# Tuning a minibinder against a DUF1307 protein

The target is a DUF1307 domain-containing protein from Enterobacteriaceae, possibly just one domain of it. Its site spans a face of β-strands, the neighboring helices and several loops. The binder has 76 residues, forming an N-terminal loop and three helices.

Target sequence: MRKLRPTLTLITLCLAGSLFGCDNKDTPKEPQTYVQSIAASNTPEEKATFFNAVNGVEVKVTYYYKGDVVLRQDVDNKMTYTSAGVSNKEEAQRRFEQISNAYKNTTGVTETINYQDDYVTENITVDYTKANISELCKLPGTSLTDCNAQYLSMLLSEKMVLKQGFKKQ

Starting binder: MSFFFFNNFTVSAIVIMAIVINLLREVRKMLENGEDKEEIREVLEEIKYLLKKLPDVFDDLREEYEELREELEKLE

Structure prediction before any mutation:
């Protein structure tokens, strides 16, 4: 029963996560985050989508996860300029650009804004295999409960969005 | 009325801004209609919470919040 020995487990980990065996001159690099290790596992990936519409603002949130670990989150927003409290497209562009710069400079976060005649759409993607949760907490519009967490819980995320009136699709 | 903000990235700061603007409009209407002061205070506390999540470029919204809060306090 050698697989119960911690030393043999470390050797096996070297094989599973590295280019070398148990006697490795260059220590195998562990995944940078707990999320990376879950993403690499054989756990099936699942998807859940939630929708809410309030006062002319539409929000769709999609989670991609394995077990309780969120791997990616897509947020798709749509609002008229009136609903966004701006007078026109030009005002919207001025106000939103300062917000967009923060998102553009954050590892693991992508934001795209499309300005139409009467409405704007926004997509935000968060890749939790690349993003640092403590850095995400610094972004405008985030509502993290634990900035020191190793991962975003799917169970907690679903509970919170349902409590906020989102409907699962 | 804080339906959107207990979870990471459920909404963007652009959506938070839109919600704050609509809540500020609601408070103004409630004050004009002479609605219950404690109900108005509850909405103002919600706006205060949301404003903490917005960057400093939105100080105009913070100024409007303070104006409405002061107006409510005069009624007490």
């Amino acid at each position: 029963m050698r697989k119960l020995r911690p030393t043999l487990t470390l050797i096996t980990l070297c094989l599973a996560g590295s280019l070398f065996g148990c006697d490795n001159k260059d220590t195998p690099k562990e995944p940078q985050t707990y999320v990376q290790s879950i993403a690499a596992s054989n756990t099936p990936e699942e998807k859940a989508t939630f929708f809410n519409a309030v006062n002319g603002v539409e929000v769709k949130v999609t989670y991609y996860y394995k077990g309780d670990v969120v791997l990616r989150q897509d947020v798709d927003n749509k609002m008229t300029y009136t609903s966004a409290g701006v007078s026109n497209k030009e005002e919207a562009q001025r106000r939103f650009e300062q917000i967009s710069n923060a998102y553009k400079n954050t590892t693991g976060v992508t934001e795209t804004i499309n300005y139409q005649d009467d409405y704007v759409t926004e997509n935000i993607t968060v890749d939790y295999t690349k993003a640092n949760i403590s850095e995400l907490c610094k972004l405008p519009g985030t509502s993290l409960t634990d900035c020191n967490a190793q991962y975003l819980s799917m169970l907690l995320s679903e509970k919170m969005v349902l409590k906020q009136g989102f409907k699962k699709q | 009325m804080s339906f959107f903000f207990f979870n990471n990235f459920t909404v963007s700061a652009i959506v938070i801004m839109a919600i704050v603007i609509n809540l500020l409009r609601e408070v103004r209407k409630m004050l004009e209609n002479g609605e219950d002061k404690e109900e108005i205070r509850e909405v103002l506390e919600e706006i205060k919470y949301l404003l903490k999540k917005l960057p400093d470029v939105f100080d105009d919204l913070r100024e409007e919040y303070e104006e409405l809060r002061e107006e409510l306090e005069k009624l007490e």

All structures and binding effects here are computed estimates, and none is measured. Each variant is built on the best design so far, called the parent, and compared with it. Changes always refer to binder residues.

## 1. F3T/F9W/V57L

The F3T/F9W/V57L variant is predicted to bind about as tightly as the parent. Binder Phe9 has a backbone hydrogen bond to target Gln73 and rests on Thr142. In a shifted pose, Trp9 lies against target Ile133, Leu144 and Leu152 instead, apparently an even trade. Binder position 3 still grazes target Gln164, and position 57 still meets target Gln98. The parent stays.

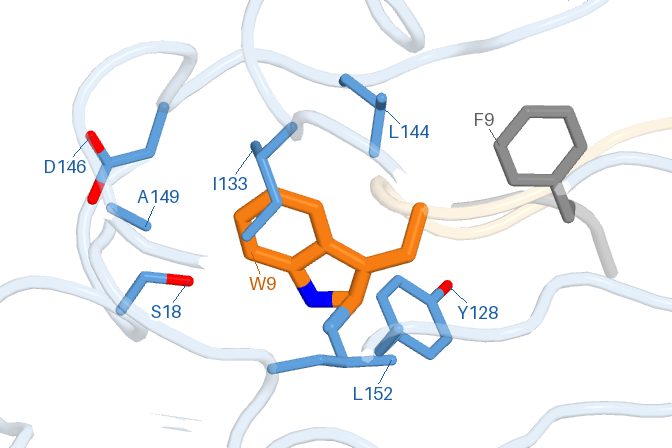
F9W near target Ile133, Leu144 and Leu152, with the old binder overlaid on the new pose; the old side chain is gray, the new one orange and the target's residues blue. Dashes in these pictures mark polar contacts in a single prediction; the discussion ignores those that don't recur across predictions.

## 2. F3T/S12E/A13V

The set F3T/S12E/A13V is predicted to underperform the parent. No reliable pose emerges, so only the old contacts offer clues. Binder Ser12 hydrogen-bonds to target Glu122, and a glutamate there could repel that acid. Binder Ala13, in the first helix, nestles against target Ile99 and Pro140, where a branched valine may not fit. Either could be responsible, and the set is dropped.

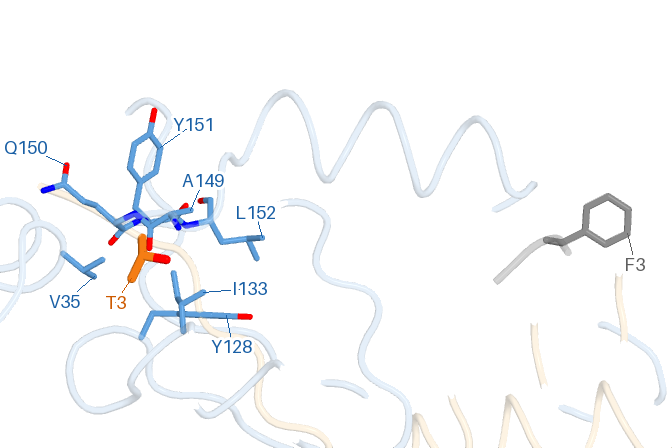
F3T overlaid on the earlier design's pose, near target Tyr128, Ile133 and Leu152.

## 3. N8D/T10F/V43I

In this binder, N8D/T10F/V43I leaves predicted binding about the same. Binder Thr10 only skims the target's strands, whereas Phe10 leans on target Gln73, Ile124, Val126 and Thr142 and makes a backbone hydrogen bond to Gln73. However, the pose shifts, and the binder's first helix loses packing against target Val57 and Arg95, which may cancel the gain. Binder position 8 remains loosely engaged and position 43 has no stable contact. Nothing is kept.

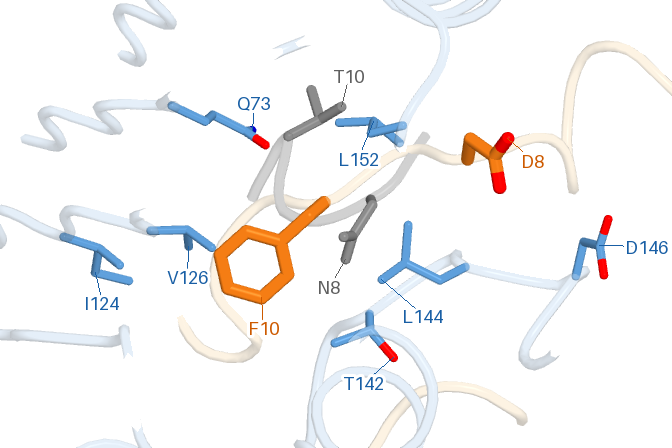
T10F and N8D with target Gln73, Ile124, Val126, Thr142 and Leu144.

## 4. S2W/N7M/T10F

S2W/N7M/T10F seems to help binding in the prediction. The pose moves, and binder Phe10 now settles among target Tyr103, Ile124, Val126, Leu139 and Thr142, a largely nonpolar pocket suited to an aromatic ring. Binder Met7 replaces a loosely placed asparagine, meeting target Gln164 and making a backbone hydrogen bond to Ser143. Binder Trp2 merely brushes target Val54, while the unchanged binder Asn8 gains hydrogen bonds to target Thr145.

Since T10F also appears in variant 3 without a net gain, the credit belongs to the combination. It becomes the parent.

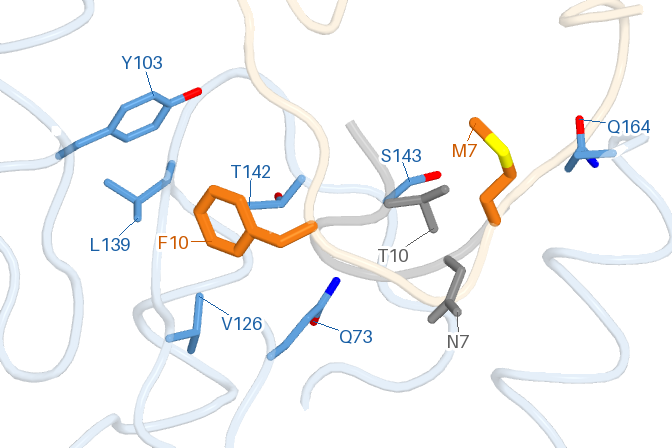
T10F and N7M with target Tyr103, Val126, Leu139, Ser143 and Gln164, the old binder overlaid on the new pose.

## 5. F5Q/R25Y/L61K

The modelled complex with F5Q/R25Y/L61K is about as tight as the parent's. Binder Gln5 finds a hydrogen bond to target Arg5, where phenylalanine only grazed Gln164. Binder Tyr25 gives up the arginine's bond to the backbone of target Thr82, and binder Lys61 loses a faint contact with target Arg95. These peripheral gains and losses appear to balance, and the parent stands.

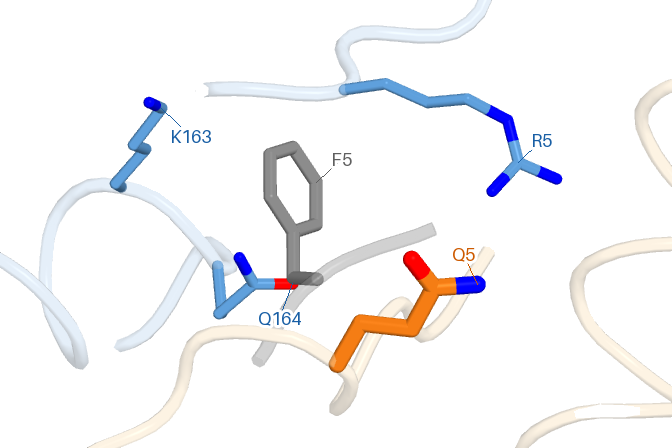
F5Q with target Arg5, Lys163 and Gln164.

## 6. N8I/F10Y

Against the parent, N8I/F10Y falls short in predicted binding. Isoleucine cannot reproduce binder Asn8's side-chain hydrogen bonds to target Thr145. The pose shifts, and binder Tyr10 leaves the phenylalanine's pocket, only skimming target Gln73 and Val75. Its hydroxyl may be hard to bury there, but two loop anchors go at once and their effects cannot be separated. Both changes are discarded.

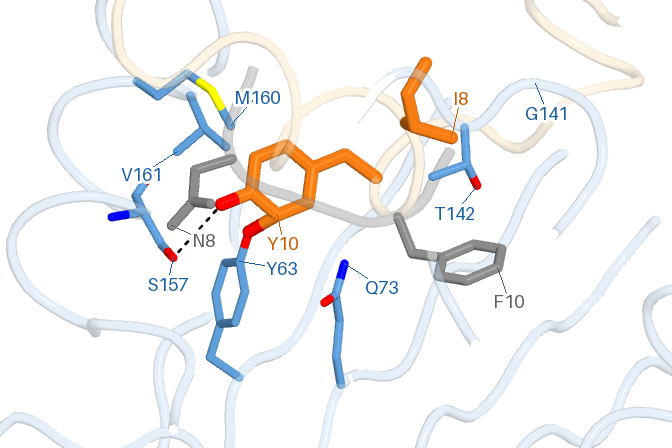
F10Y and N8I with target Tyr63, Gln73, Thr142 and Ser157.

## 7. F6Y/A18W

F6Y/A18W reduces predicted binding. Both new side chains add contact: binder Tyr6 rests on target Met160, and binder Trp18 reaches target Val54 and Val57, where phenylalanine and alanine made only light contact. Meanwhile, binder Val11 loses its backbone hydrogen bond to target Gly141. A bulky tryptophan on the first helix may disturb its seating, though the contacts do not settle this. The parent is retained.

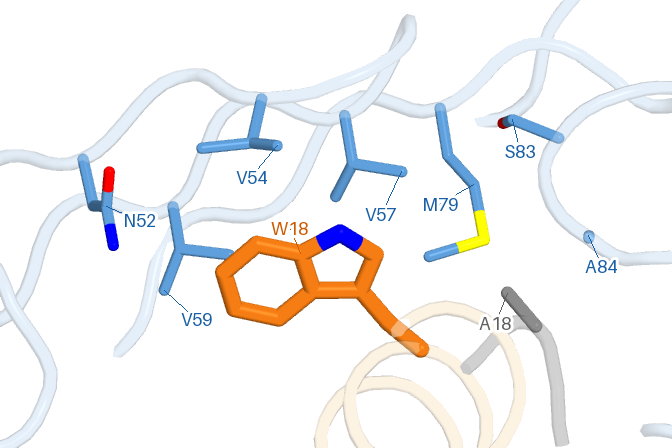
A18W with target Val54, Val57, Met79 and Ala84.

## 8. M1H/W2Y/I21V

M1H/W2Y/I21V seems not to matter for computed binding. The binder's first two residues lose a marginal contact with target Val54. In the first helix, binder Ile21 covers target Ala84 and Gly85, while the shorter valine keeps only Gly85, and binder Ala18 picks up Ala84. The set is not carried forward.

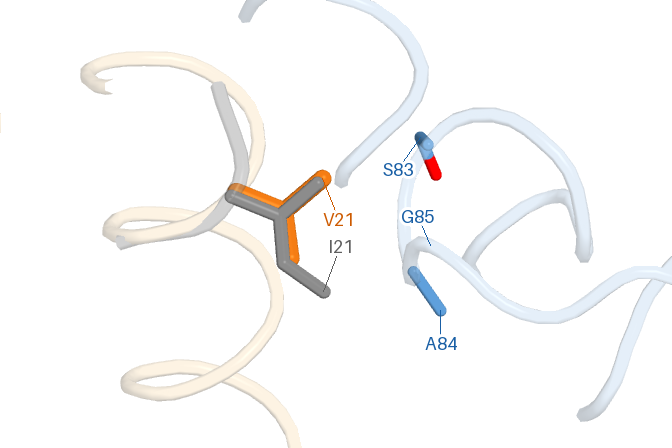
I21V with target Ser83, Ala84 and Gly85.

## 9. I14K/I21V

The I14K/I21V variant is predicted to bind more tightly than the parent. Binder Ile14, in the first helix, contacts target Met79 and Phe96. Lys14 keeps both and extends along target Ile99 and Ile113, ending in salt bridges to Glu111 and Glu122 and a hydrogen bond to Ser100. Lysine suits such a pocket, with a hydrocarbon stem for the greasy walls and a positive tip for the acids.

Binder Val21 retains target Ala84 and Gly85. Because I21V is also part of the neutral variant 8, lysine is the likelier source of the gain. This pair becomes the parent.

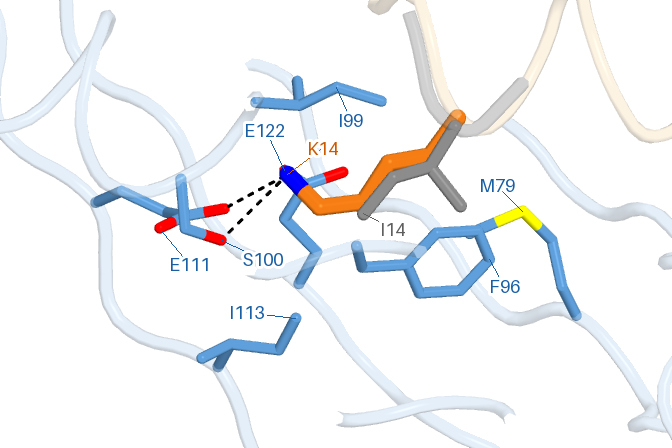
I14K with target Met79, Phe96, Ser100, Glu111 and Glu122.

## 10. N8D/M17N

The set N8D/M17N is predicted to outperform the parent. In the first helix, binder Asn17 trades methionine's packing on target Phe96 for a hydrogen bond to the Ala84 backbone, and binder Phe58 takes over the Phe96 contact. Binder Asp8 loses the asparagine's bonds to target Thr145 and only hovers near that loop, so its contacts explain no gain. The rearrangement around position 17 is a plausible cause, but it is not tested alone. Both changes pass into the new parent.

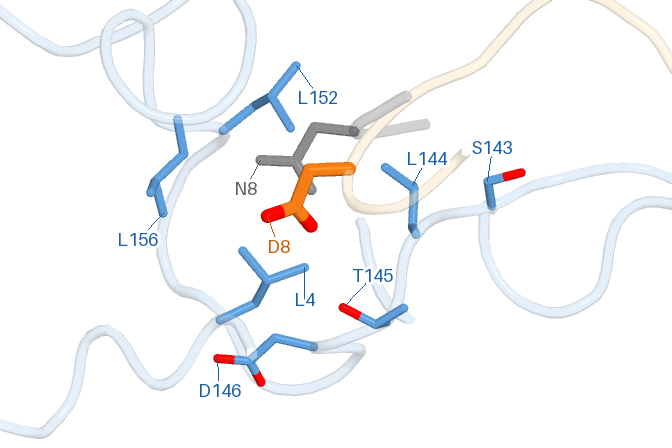
N8D with target Ser143, Thr145, Asp146 and Leu152.

## 11. F10Y/S12A

In this binder, F10Y/S12A weakens predicted binding. Binder Tyr10 still meets target Val126 and Thr142, but loses the packing on Tyr103 and Ile124 and the backbone bond to Gln73. Binder Ala12 has no hydroxyl to offer target Glu122. As in variant 6, tyrosine seems to fit less deeply than phenylalanine, though again a second change shares the blame. Neither is kept.

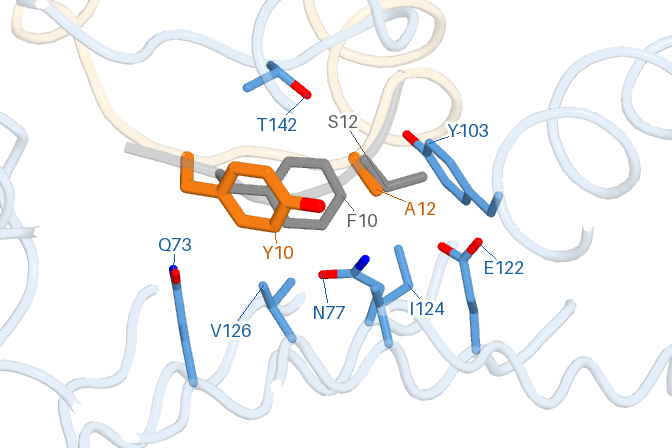
F10Y and S12A with target Gln73, Tyr103, Glu122, Ile124 and Val126.

## 12. S12W/D60A

S12W/D60A seems to hurt predicted binding severely. The complex has no dependable pose. Tryptophan removes binder Ser12's bond to target Glu122 and probably overfills its space. Alanine removes the salt bridge from binder Asp60, in the third helix, to target Arg95. Losing polar anchors in two separate places could explain the size of the drop. The parent stays.

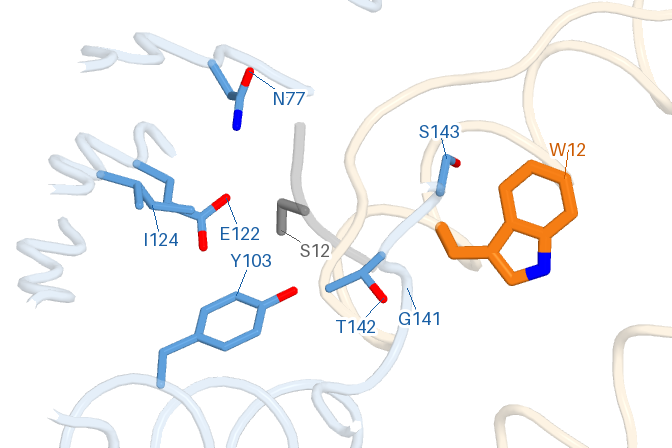
S12W overlaid on the earlier design's pose, near target Asn77, Tyr103, Glu122 and Ile124.

## 13. A13G/V57N

The A13G/V57N variant is expected to bind about as well as the parent. Binder Gly13 loses the methyl group lying against target Ile99 and Pro140, but keeps the backbone bond to Tyr103 and adds one to Pro140. Together with variant 2, this suggests a position that favors small residues. Binder Asn57, like valine, only grazes target Arg95 and Gln98. The changes are not adopted.

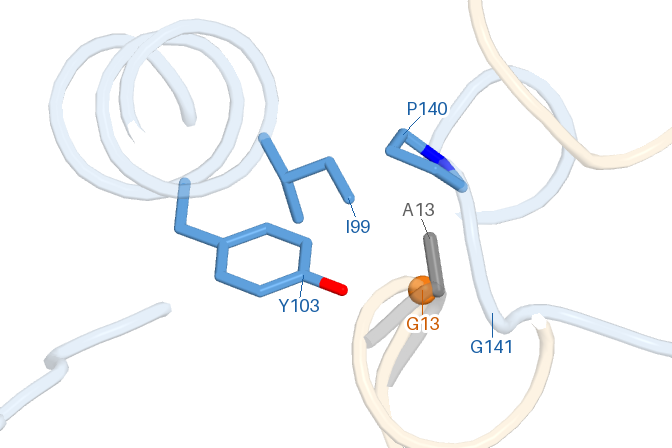
A13G with target Ile99, Tyr103, Pro140 and Gly141.

## 14. F3L/I16V

F3L/I16V roughly matches the parent in predicted binding. Binder Leu3 brushes target Gln164, where phenylalanine had no lasting contact. Binder Val16 largely withdraws from target Gly141, which isoleucine rests against. Neither contact appears decisive, and the parent is unchanged.

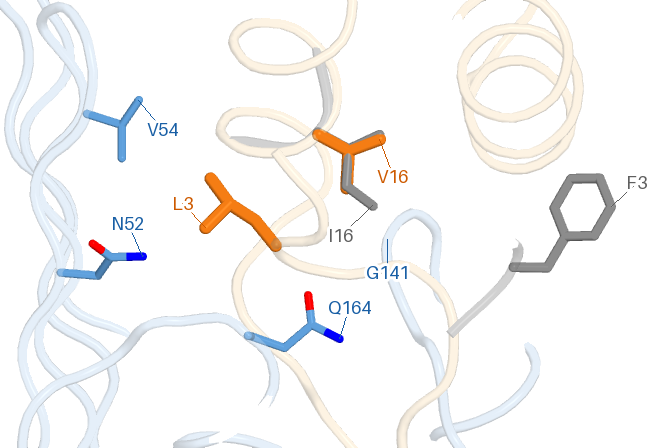
F3L and I16V with target Val54, Gly141 and Gln164, the old binder overlaid on the new pose.

## 15. Y49F/K53R

Y49F/K53R does not appreciably alter predicted binding. Both positions lie in the binder's second helix, where residue 49 has no stable target contact before or after. Binder Arg53 stays near target Gly141 but loses the lysine's backbone hydrogen bond to it, while binder Phe6 gains contact with target Thr145. The parent stands.

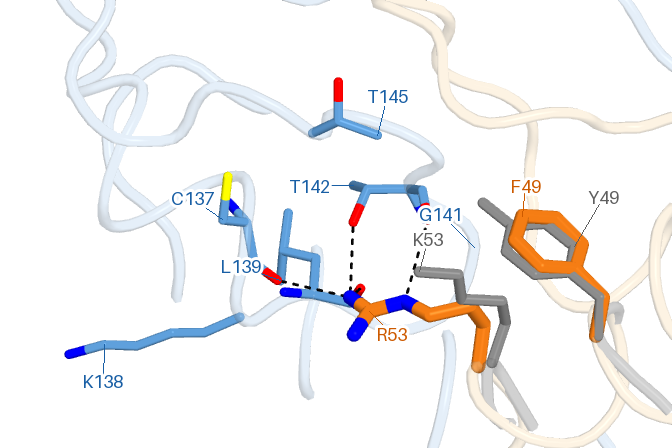
K53R and Y49F with target Leu139, Gly141, Thr142 and Thr145.

## The resulting design

The best design is variant 10, carrying S2W/N7M/N8D/T10F/I14K/M17N/I21V. It is predicted to bind far better than the starting binder, with a confidently modelled interface.

Final binder: MWFFFFMDFFVSAKVINAIVVNLLREVRKMLENGEDKEEIREVLEEIKYLLKKLPDVFDDLREEYEELREELEKLE

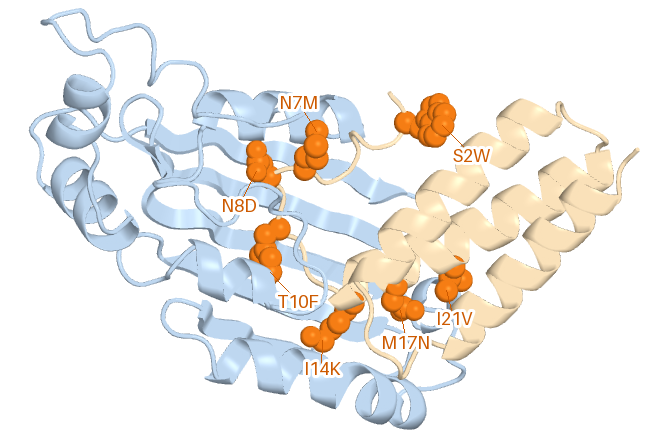
The whole final complex, with the target pale blue, the binder pale orange and the side chains that differ from the start as orange spheres.

## What this target wants

The predictions favor an interface centered on the end of the binder's N-terminal loop and its first helix. They favor phenylalanine at binder position 10, against target Tyr103, Ile124 and Val126, and lysine at 14, reaching past nonpolar walls to target Glu111 and Glu122. Between them, binder position 12 suits a small hydrogen-bond donor, serine, for target Glu122, and position 13 suits alanine or glycine beside target Pro140.

Around this core, the favored design sets binder Met7 on target Met160, Phe9 on target Val61 and Val161, and Val15 and Ala18 on target Met79. Binder Asn17 bonds to the target's Ala84 backbone. Further along, binder Phe58 covers target Phe96 and Ile99, and binder Asp60 pairs with target Arg95. The binder's first few residues and its positions 43, 49 and 57 appear tolerant.

The predictions argue against tyrosine at binder position 10, replacing Ser12, branching at 13, bulk at 18, isoleucine at 8 and removing the acid at 60. Each warning comes from combined changes, so none is established alone. Overall, they favor side chains matched to the shape and charge of each pocket over simply adding contact.